Biochemist: The target is a ribonuclease P protein component from unclassified Armatimonadota: MKGPSKRRFDEIYNQGRRFRGDFLTLIVTPGQGLVGIATSKKLGAKPQRNRQKRRIRAMISTQMQPTTQDWVLVVGMKCLRTEYATLRIELTHLIGEANSWVGGSASS

The starting binder is a nanobody, numbered sequentially along its chain: QVQLQESGGGLVQAGGSLRLSCVASGRNANLNLRVWFRQAPGKERKFVAAIAGTLIEYAESVKGRFTISRDNAKNTVHLQMNSLKPEDTAVYYCHSMRASTGDRYWGKGTQVTVSS

Predicted starting complex, target first:
Amino acid sequence: MKGPSKRRFDEIYNQGRRFRGDFLTLIVTPGQGLVGIATSKKLGAKPQRNRQKRRIRAMISTQMQPTTQDWVLVVGMKCLRTEYATLRIELTHLIGEANSWVGGSASS
Amino acid sequence: QVQLQESGGGLVQAGGSLRLSCVASGRNANLNLRVWFRQAPGKERKFVAAIAGTLIEYAESVKGRFTISRDNAKNTVHLQMNSLKPEDTAVYYCHSMRASTGDRYWGKGTQVTVSS
């Protein structure tokens, strides 16, 4: 799973289509499979934010990863108190909606 | 606008089974997410089971007894509840949301009563 450059991150973040959950927001553009994870500075110091990034990266299976999109996944404050199973359900839901929206093609 | 409707609740003796259904209808009712919650009198609404795509999750209290499944042709999610206990007595609610708009959908609930 390859992350975007700073410039590409900002482009996705500012221009992308948002898919909002209770704990996570997925931001999507057309792209080549880049996946960035962002945390709010309100989550805490950098080590704590990096821990949450690792937690979220561990939930993203190979099958979930994009091939024709670039993503920024924003980790919300409520994520700190939420069980892994709940986050996995929401993440899977956001990805599914994003794939259906962009895919509006004949492939199911 | 999506509407969710639960059915299949009722009165059953402990050890028995019920099968709940949640049908989604209306414009763009093809929802990837479906979640079952339950609420016992005087208590908070609690997570029971969820399906999102191929991912299925259960609350620990129902694992091995409840099975969630989806019939995509009918936009319906089922909750098969086996080995029911009096503590499973609650109103069961179906829930979903559309992440692109933030819209949330709740059914009206179906009563499940398990007698000893």

Where do they meet?

Structural biologist: At the target's helical stretch from Ala85 to Glu97, and a neighbouring strand and loop from Arg17 to Asp22. Every structure and binding outcome here comes from prediction, with nothing measured.

Biochemist: Suppose the binder acquires A52V in CDR2. Which way does binding move?

Structural biologist: Upward, in the prediction. Valine lies against target Ile89, Thr92 and His93, as alanine does, and its extra methyl groups probably fill that space better. It is carried forward.

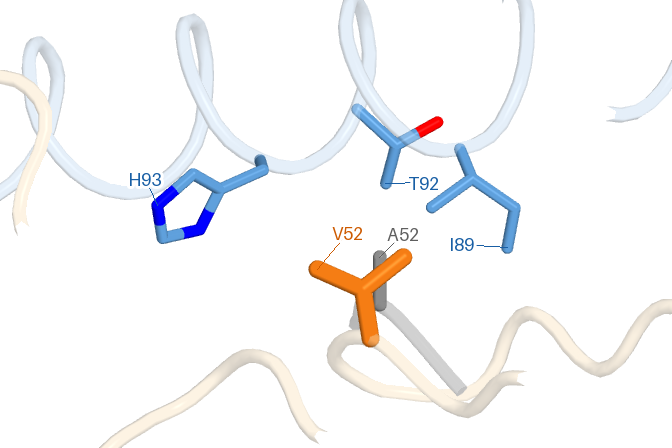
A52V beside target Ile89, Thr92 and His93, with the old side chain gray, the new one orange and target residues blue. These views use one predicted model apiece and draw its polar contacts as dashes; the text counts only contacts that most of the models share.

Biochemist: Choose a label for R98G in CDR3: beneficial, detrimental or neutral.

Structural biologist: Strongly detrimental to predicted binding. Arg98 only grazes target His93 and Glu97, yet the variant has no reliable pose. Contacts don't explain that; glycine may loosen the loop.

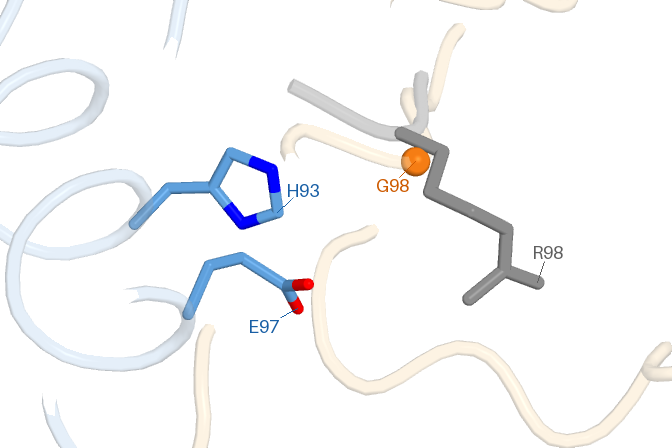
R98G with target His93 and Glu97.

Biochemist: A50W in CDR2: keep or toss?

Structural biologist: Toss; modelled binding worsens sharply. Ala50 rests against target Ile89, and with tryptophan the binder cannot be placed confidently. There is probably no room for the rings.

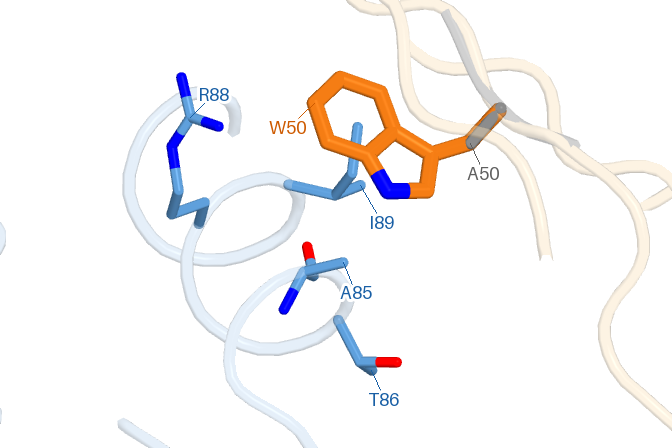
A50W overlaid on the earlier pose, with target Ala85, Thr86, Arg88 and Ile89.

Biochemist: True or false: with L55G in CDR2, it binds less well than the running best.

Structural biologist: True, far less well by prediction. Leu55 covers target Arg88, Ile89 and Thr92. Glycine has no side chain to bury there, which may be why the pose becomes uncertain.

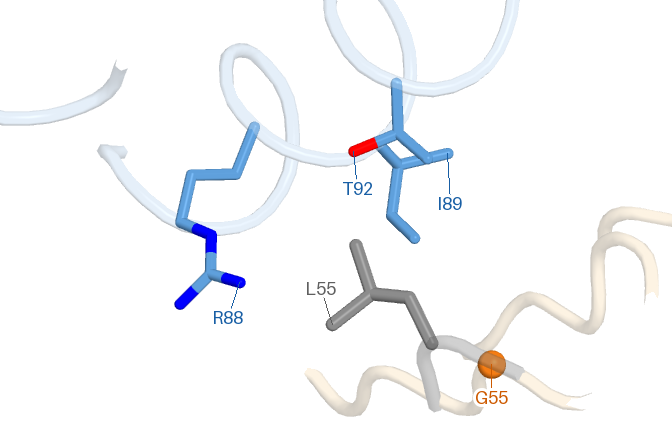
L55G with target Arg88, Ile89 and Thr92.

Biochemist: If the running best gains A99V in CDR3, where does binding go?

Structural biologist: Steeply downward, the model suggests. Ala99 touches target Phe19, while its backbone hydrogen-bonds to Glu97 and the backbone of Arg20. Valine yields no dependable pose; its branching may crowd this close approach.

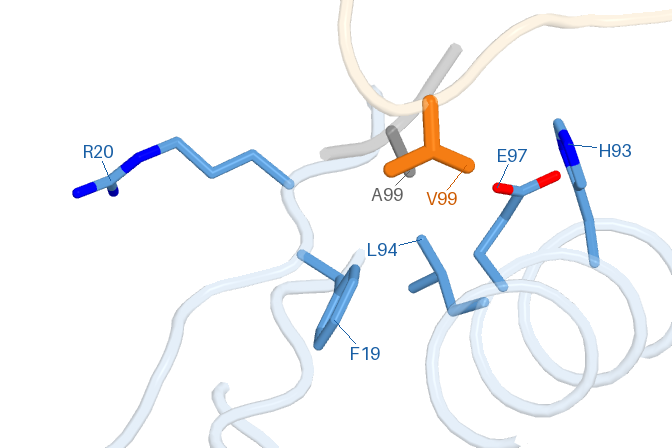
A99V with target Phe19, Arg20, His93, Leu94 and Glu97.

Biochemist: How would you label V52I with L55K?

Structural biologist: Highly detrimental, as predicted. Both original residues meet target Ile89 and Thr92, and the variant has no convincing placement. Isoleucine could overfill the space, or lysine could be repelled by target Arg88; this round cannot separate them.

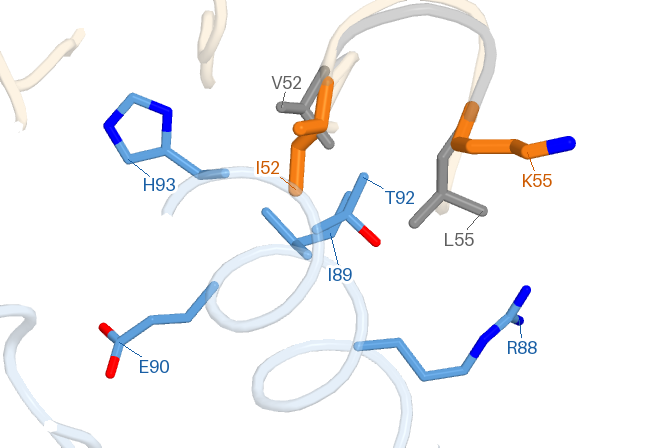
V52I and L55K overlaid on the earlier pose, with target Arg88, Ile89, Thr92 and His93.

Biochemist: Keep or toss A99N?

Structural biologist: Toss; predicted binding falls a long way. Alanine's fit against target Phe19 gives way to an uncertain pose. Polar asparagine fails like nonpolar valine, pointing to size as the problem.

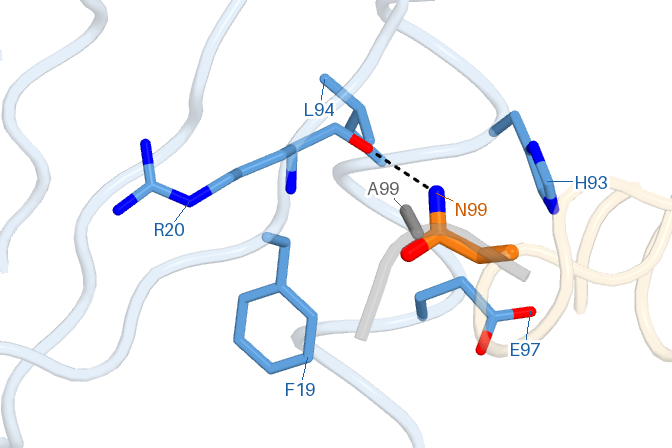
A99N with target Phe19, Arg20, Leu94 and Glu97.

Biochemist: True or false: T101V in CDR3 weakens binding.

Structural biologist: False; it is expected to bind better. Neither residue holds a steady target contact, but binder Ala99 now packs against target Arg20, and binder Arg104 hydrogen-bonds to the backbone of Arg20 and Gly21. Swapping a hydroxyl for a methyl may reshape the loop. Val101 joins Val52 in the running best.

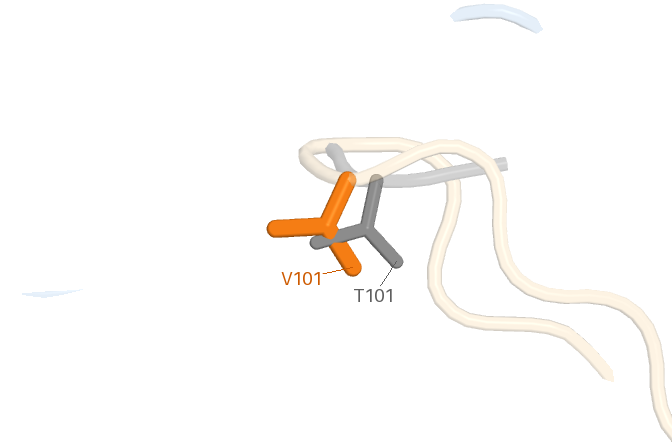
T101V, with no target residue near enough to draw.

Biochemist: Imagine adding A99T. Up or down?

Structural biologist: Far down, in the model. Threonine gains contact with target Leu94 and another hydrogen bond to Glu97. However, the backbone pairing with target Arg20 goes, as does binder Ser100's bond to Glu97. The larger side chain seems to displace the loop, despite its new contacts.

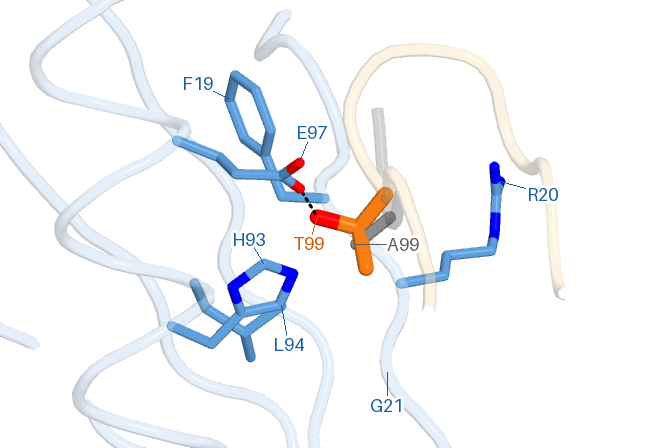
A99T with target Phe19, Arg20, Leu94 and Glu97.

Biochemist: Is L55R beneficial, detrimental or neutral?

Structural biologist: Detrimental to computed binding. Arginine retains leucine's contact with target Thr92 but loses Arg88 and Ile89. A positive charge likely sits poorly beside Arg88 and covers the nonpolar patch less well.

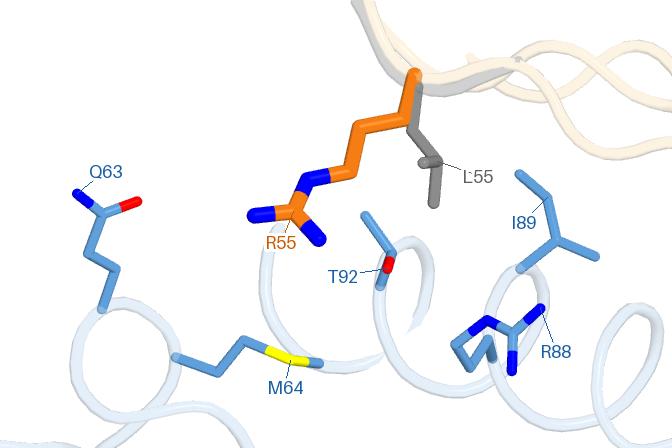
L55R with target Arg88, Ile89 and Thr92.

Biochemist: I51V in CDR2 plus R98S: keep or toss?

Structural biologist: Toss; predicted binding worsens. Before and after, binder position 51 only brushes target Ile89, and position 98 brushes Glu97. A faint contact with target Ser108 disappears, while binder Met97 gains one with Glu90. These shifts explain little, and either mutation could be responsible.

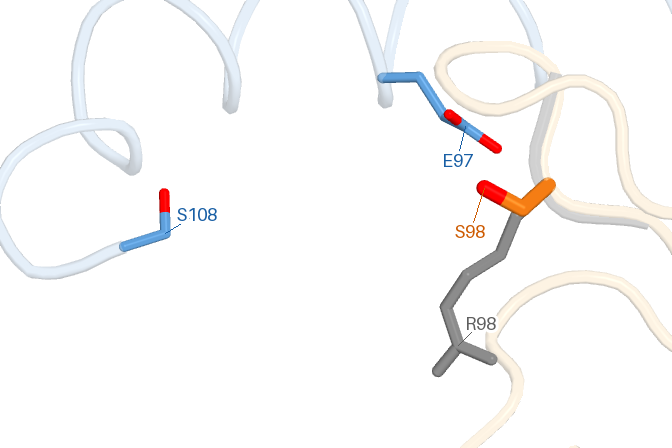
R98S with target Glu97 and Ser108.

Biochemist: True or false: E57Y in CDR2, together with A99N, binds less well than the running best.

Structural biologist: True, and the predicted drop is large. Binder Glu57 lies against target Ala85 and Ile89 and forms a salt bridge with Arg88, which tyrosine cannot do. No trustworthy pose emerges, but A99N alone has that effect too, so tyrosine's share is unknown.

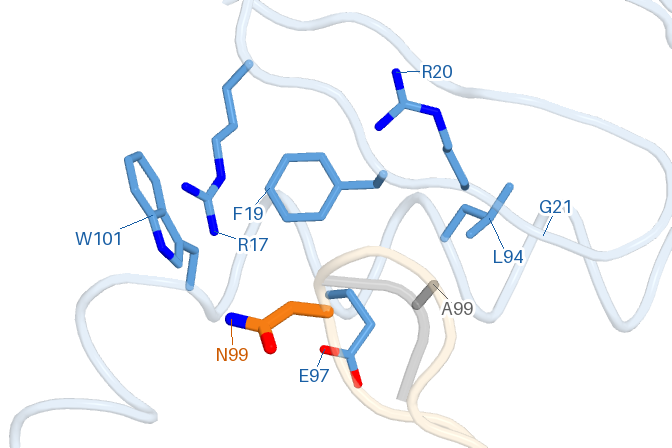
A99N with target Phe19, Arg20, Leu94 and Glu97.

Biochemist: Give the running best M97Y and D103E, both in CDR3. Which way does binding move?

Structural biologist: Upward, by prediction. Tyr97 preserves methionine's packing and backbone hydrogen bond with target His93, reaches Gly21 and Asp22, and hydrogen-bonds to Glu90. Binder position 103 has no steady contact either way, and Ala99 loses its hold on target Arg20. The ring and its hydroxyl plausibly drive the gain, though neither mutation is tested alone. Both are carried forward.

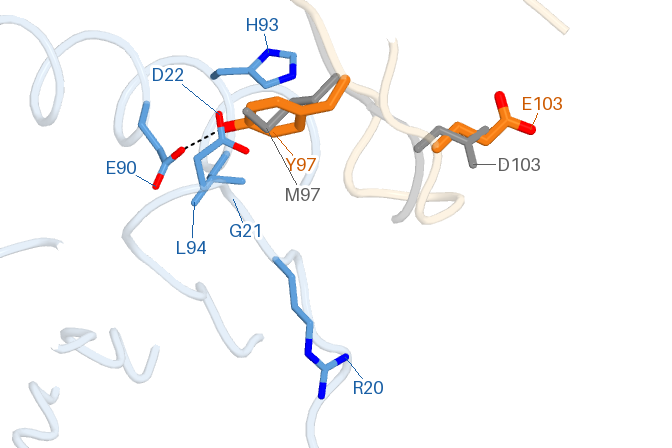
M97Y and D103E, with target Gly21, Asp22, Glu90 and His93.

Biochemist: What label does R98G get in this background?

Structural biologist: Severely detrimental in the model, as before. Arginine merely skims target Glu97, yet glycine leaves the pose unresolved. That again suggests a role in supporting the loop.

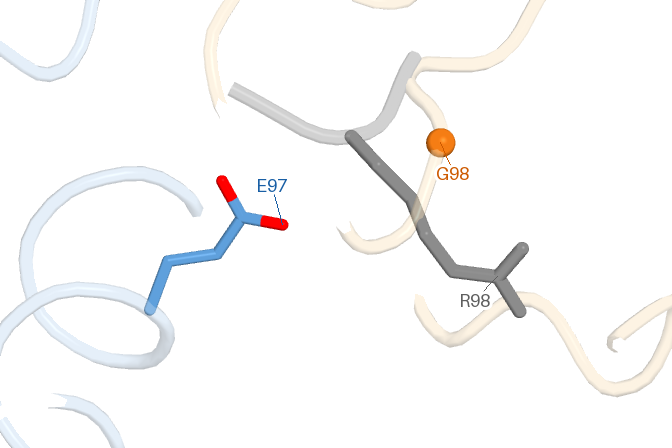
R98G overlaid on the earlier pose, with target Glu97.

Biochemist: Keep or toss L33P in CDR1?

Structural biologist: Toss; expected binding is much poorer. Proline touches target His93, as leucine does. Binder Ala99 regains target Arg20 and Tyr97 packs against Glu90, but Tyr97 loses Asp22 and binder Arg104 loses its bond to Arg20. That mixed exchange hardly explains the drop; proline may strain the backbone.

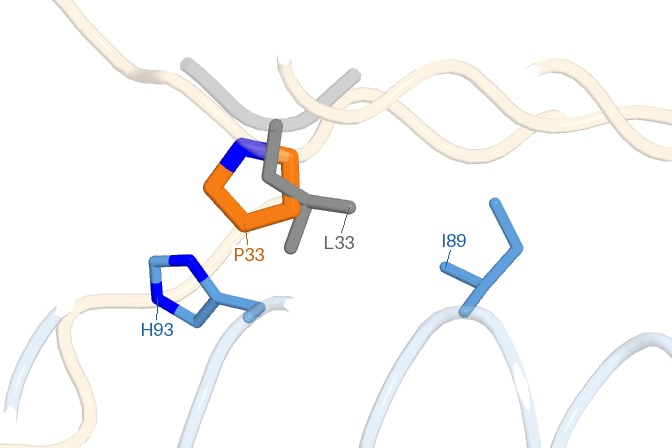
L33P with target Ile89 and His93.

Biochemist: True or false: Y97G with R98K weakens binding.

Structural biologist: True, greatly so in the prediction. Gly97 retains only the backbone bond to target His93, while Lys98, like arginine, just grazes Glu97. Binder Ala99 recovers its backbone pairing with target Arg20, but binder Arg104 loses its bonds to Arg20 and Gly21, and framework Phe47 leaves target Thr86. Losing the ring is the likelier cause, though lysine may contribute.

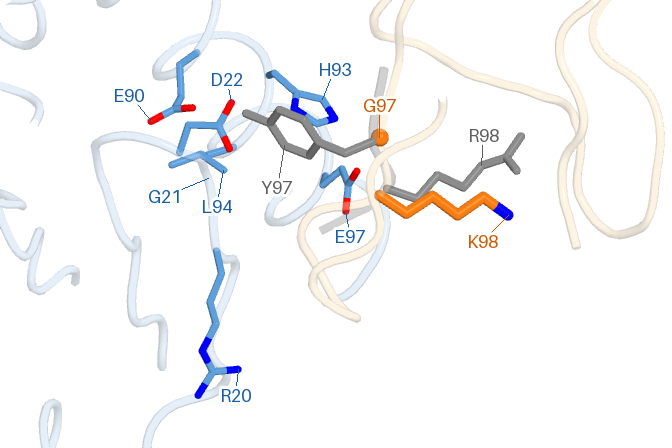
Y97G and R98K, with target Gly21, Asp22, Glu90, His93 and Glu97.

Biochemist: Which design comes out best overall?

Structural biologist: The one carrying A52V, M97Y, T101V and D103E, with a confident modelled interface and far better predicted binding than the start: QVQLQESGGGLVQAGGSLRLSCVASGRNANLNLRVWFRQAPGKERKFVAAIVGTLIEYAESVKGRFTISRDNAKNTVHLQMNSLKPEDTAVYYCHSYRASVGERYWGKGTQVTVSS

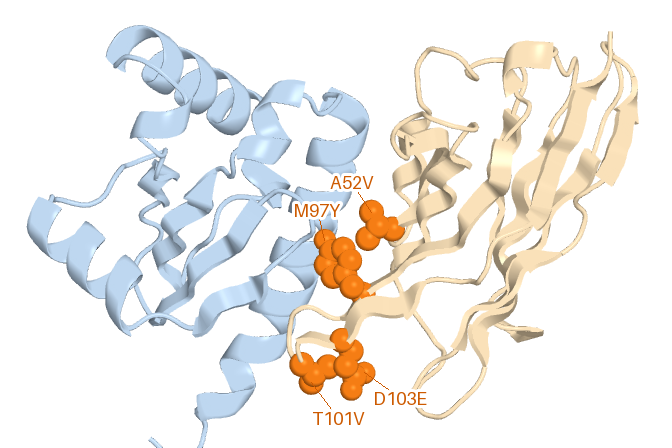
The final complex, target pale blue and binder pale orange, with side chains that differ from the start as orange spheres.

Biochemist: So what does this target want from a binder?

Structural biologist: Along the target helix, the predictions favor fitted nonpolar side chains: binder Ala50, Val52 and Leu55 around Ile89, and Leu33 against His93. Binder Glu57 supplies a charge opposite target Arg88.

In CDR3, they favor Tyr97, paired with Glu103, spanning the target's helix and loop, and a small Ala99 against target Phe19. The backbones of binder Ala99 and Ser100 bond to target Glu97, while binder His95 and Arg104 engage target Asp22. Binder Arg98 and Val101 appear to help indirectly.

They disfavor tryptophan at binder position 50, glycine or arginine at 55, proline at 33, glycine at 98, and every enlargement tried at 99.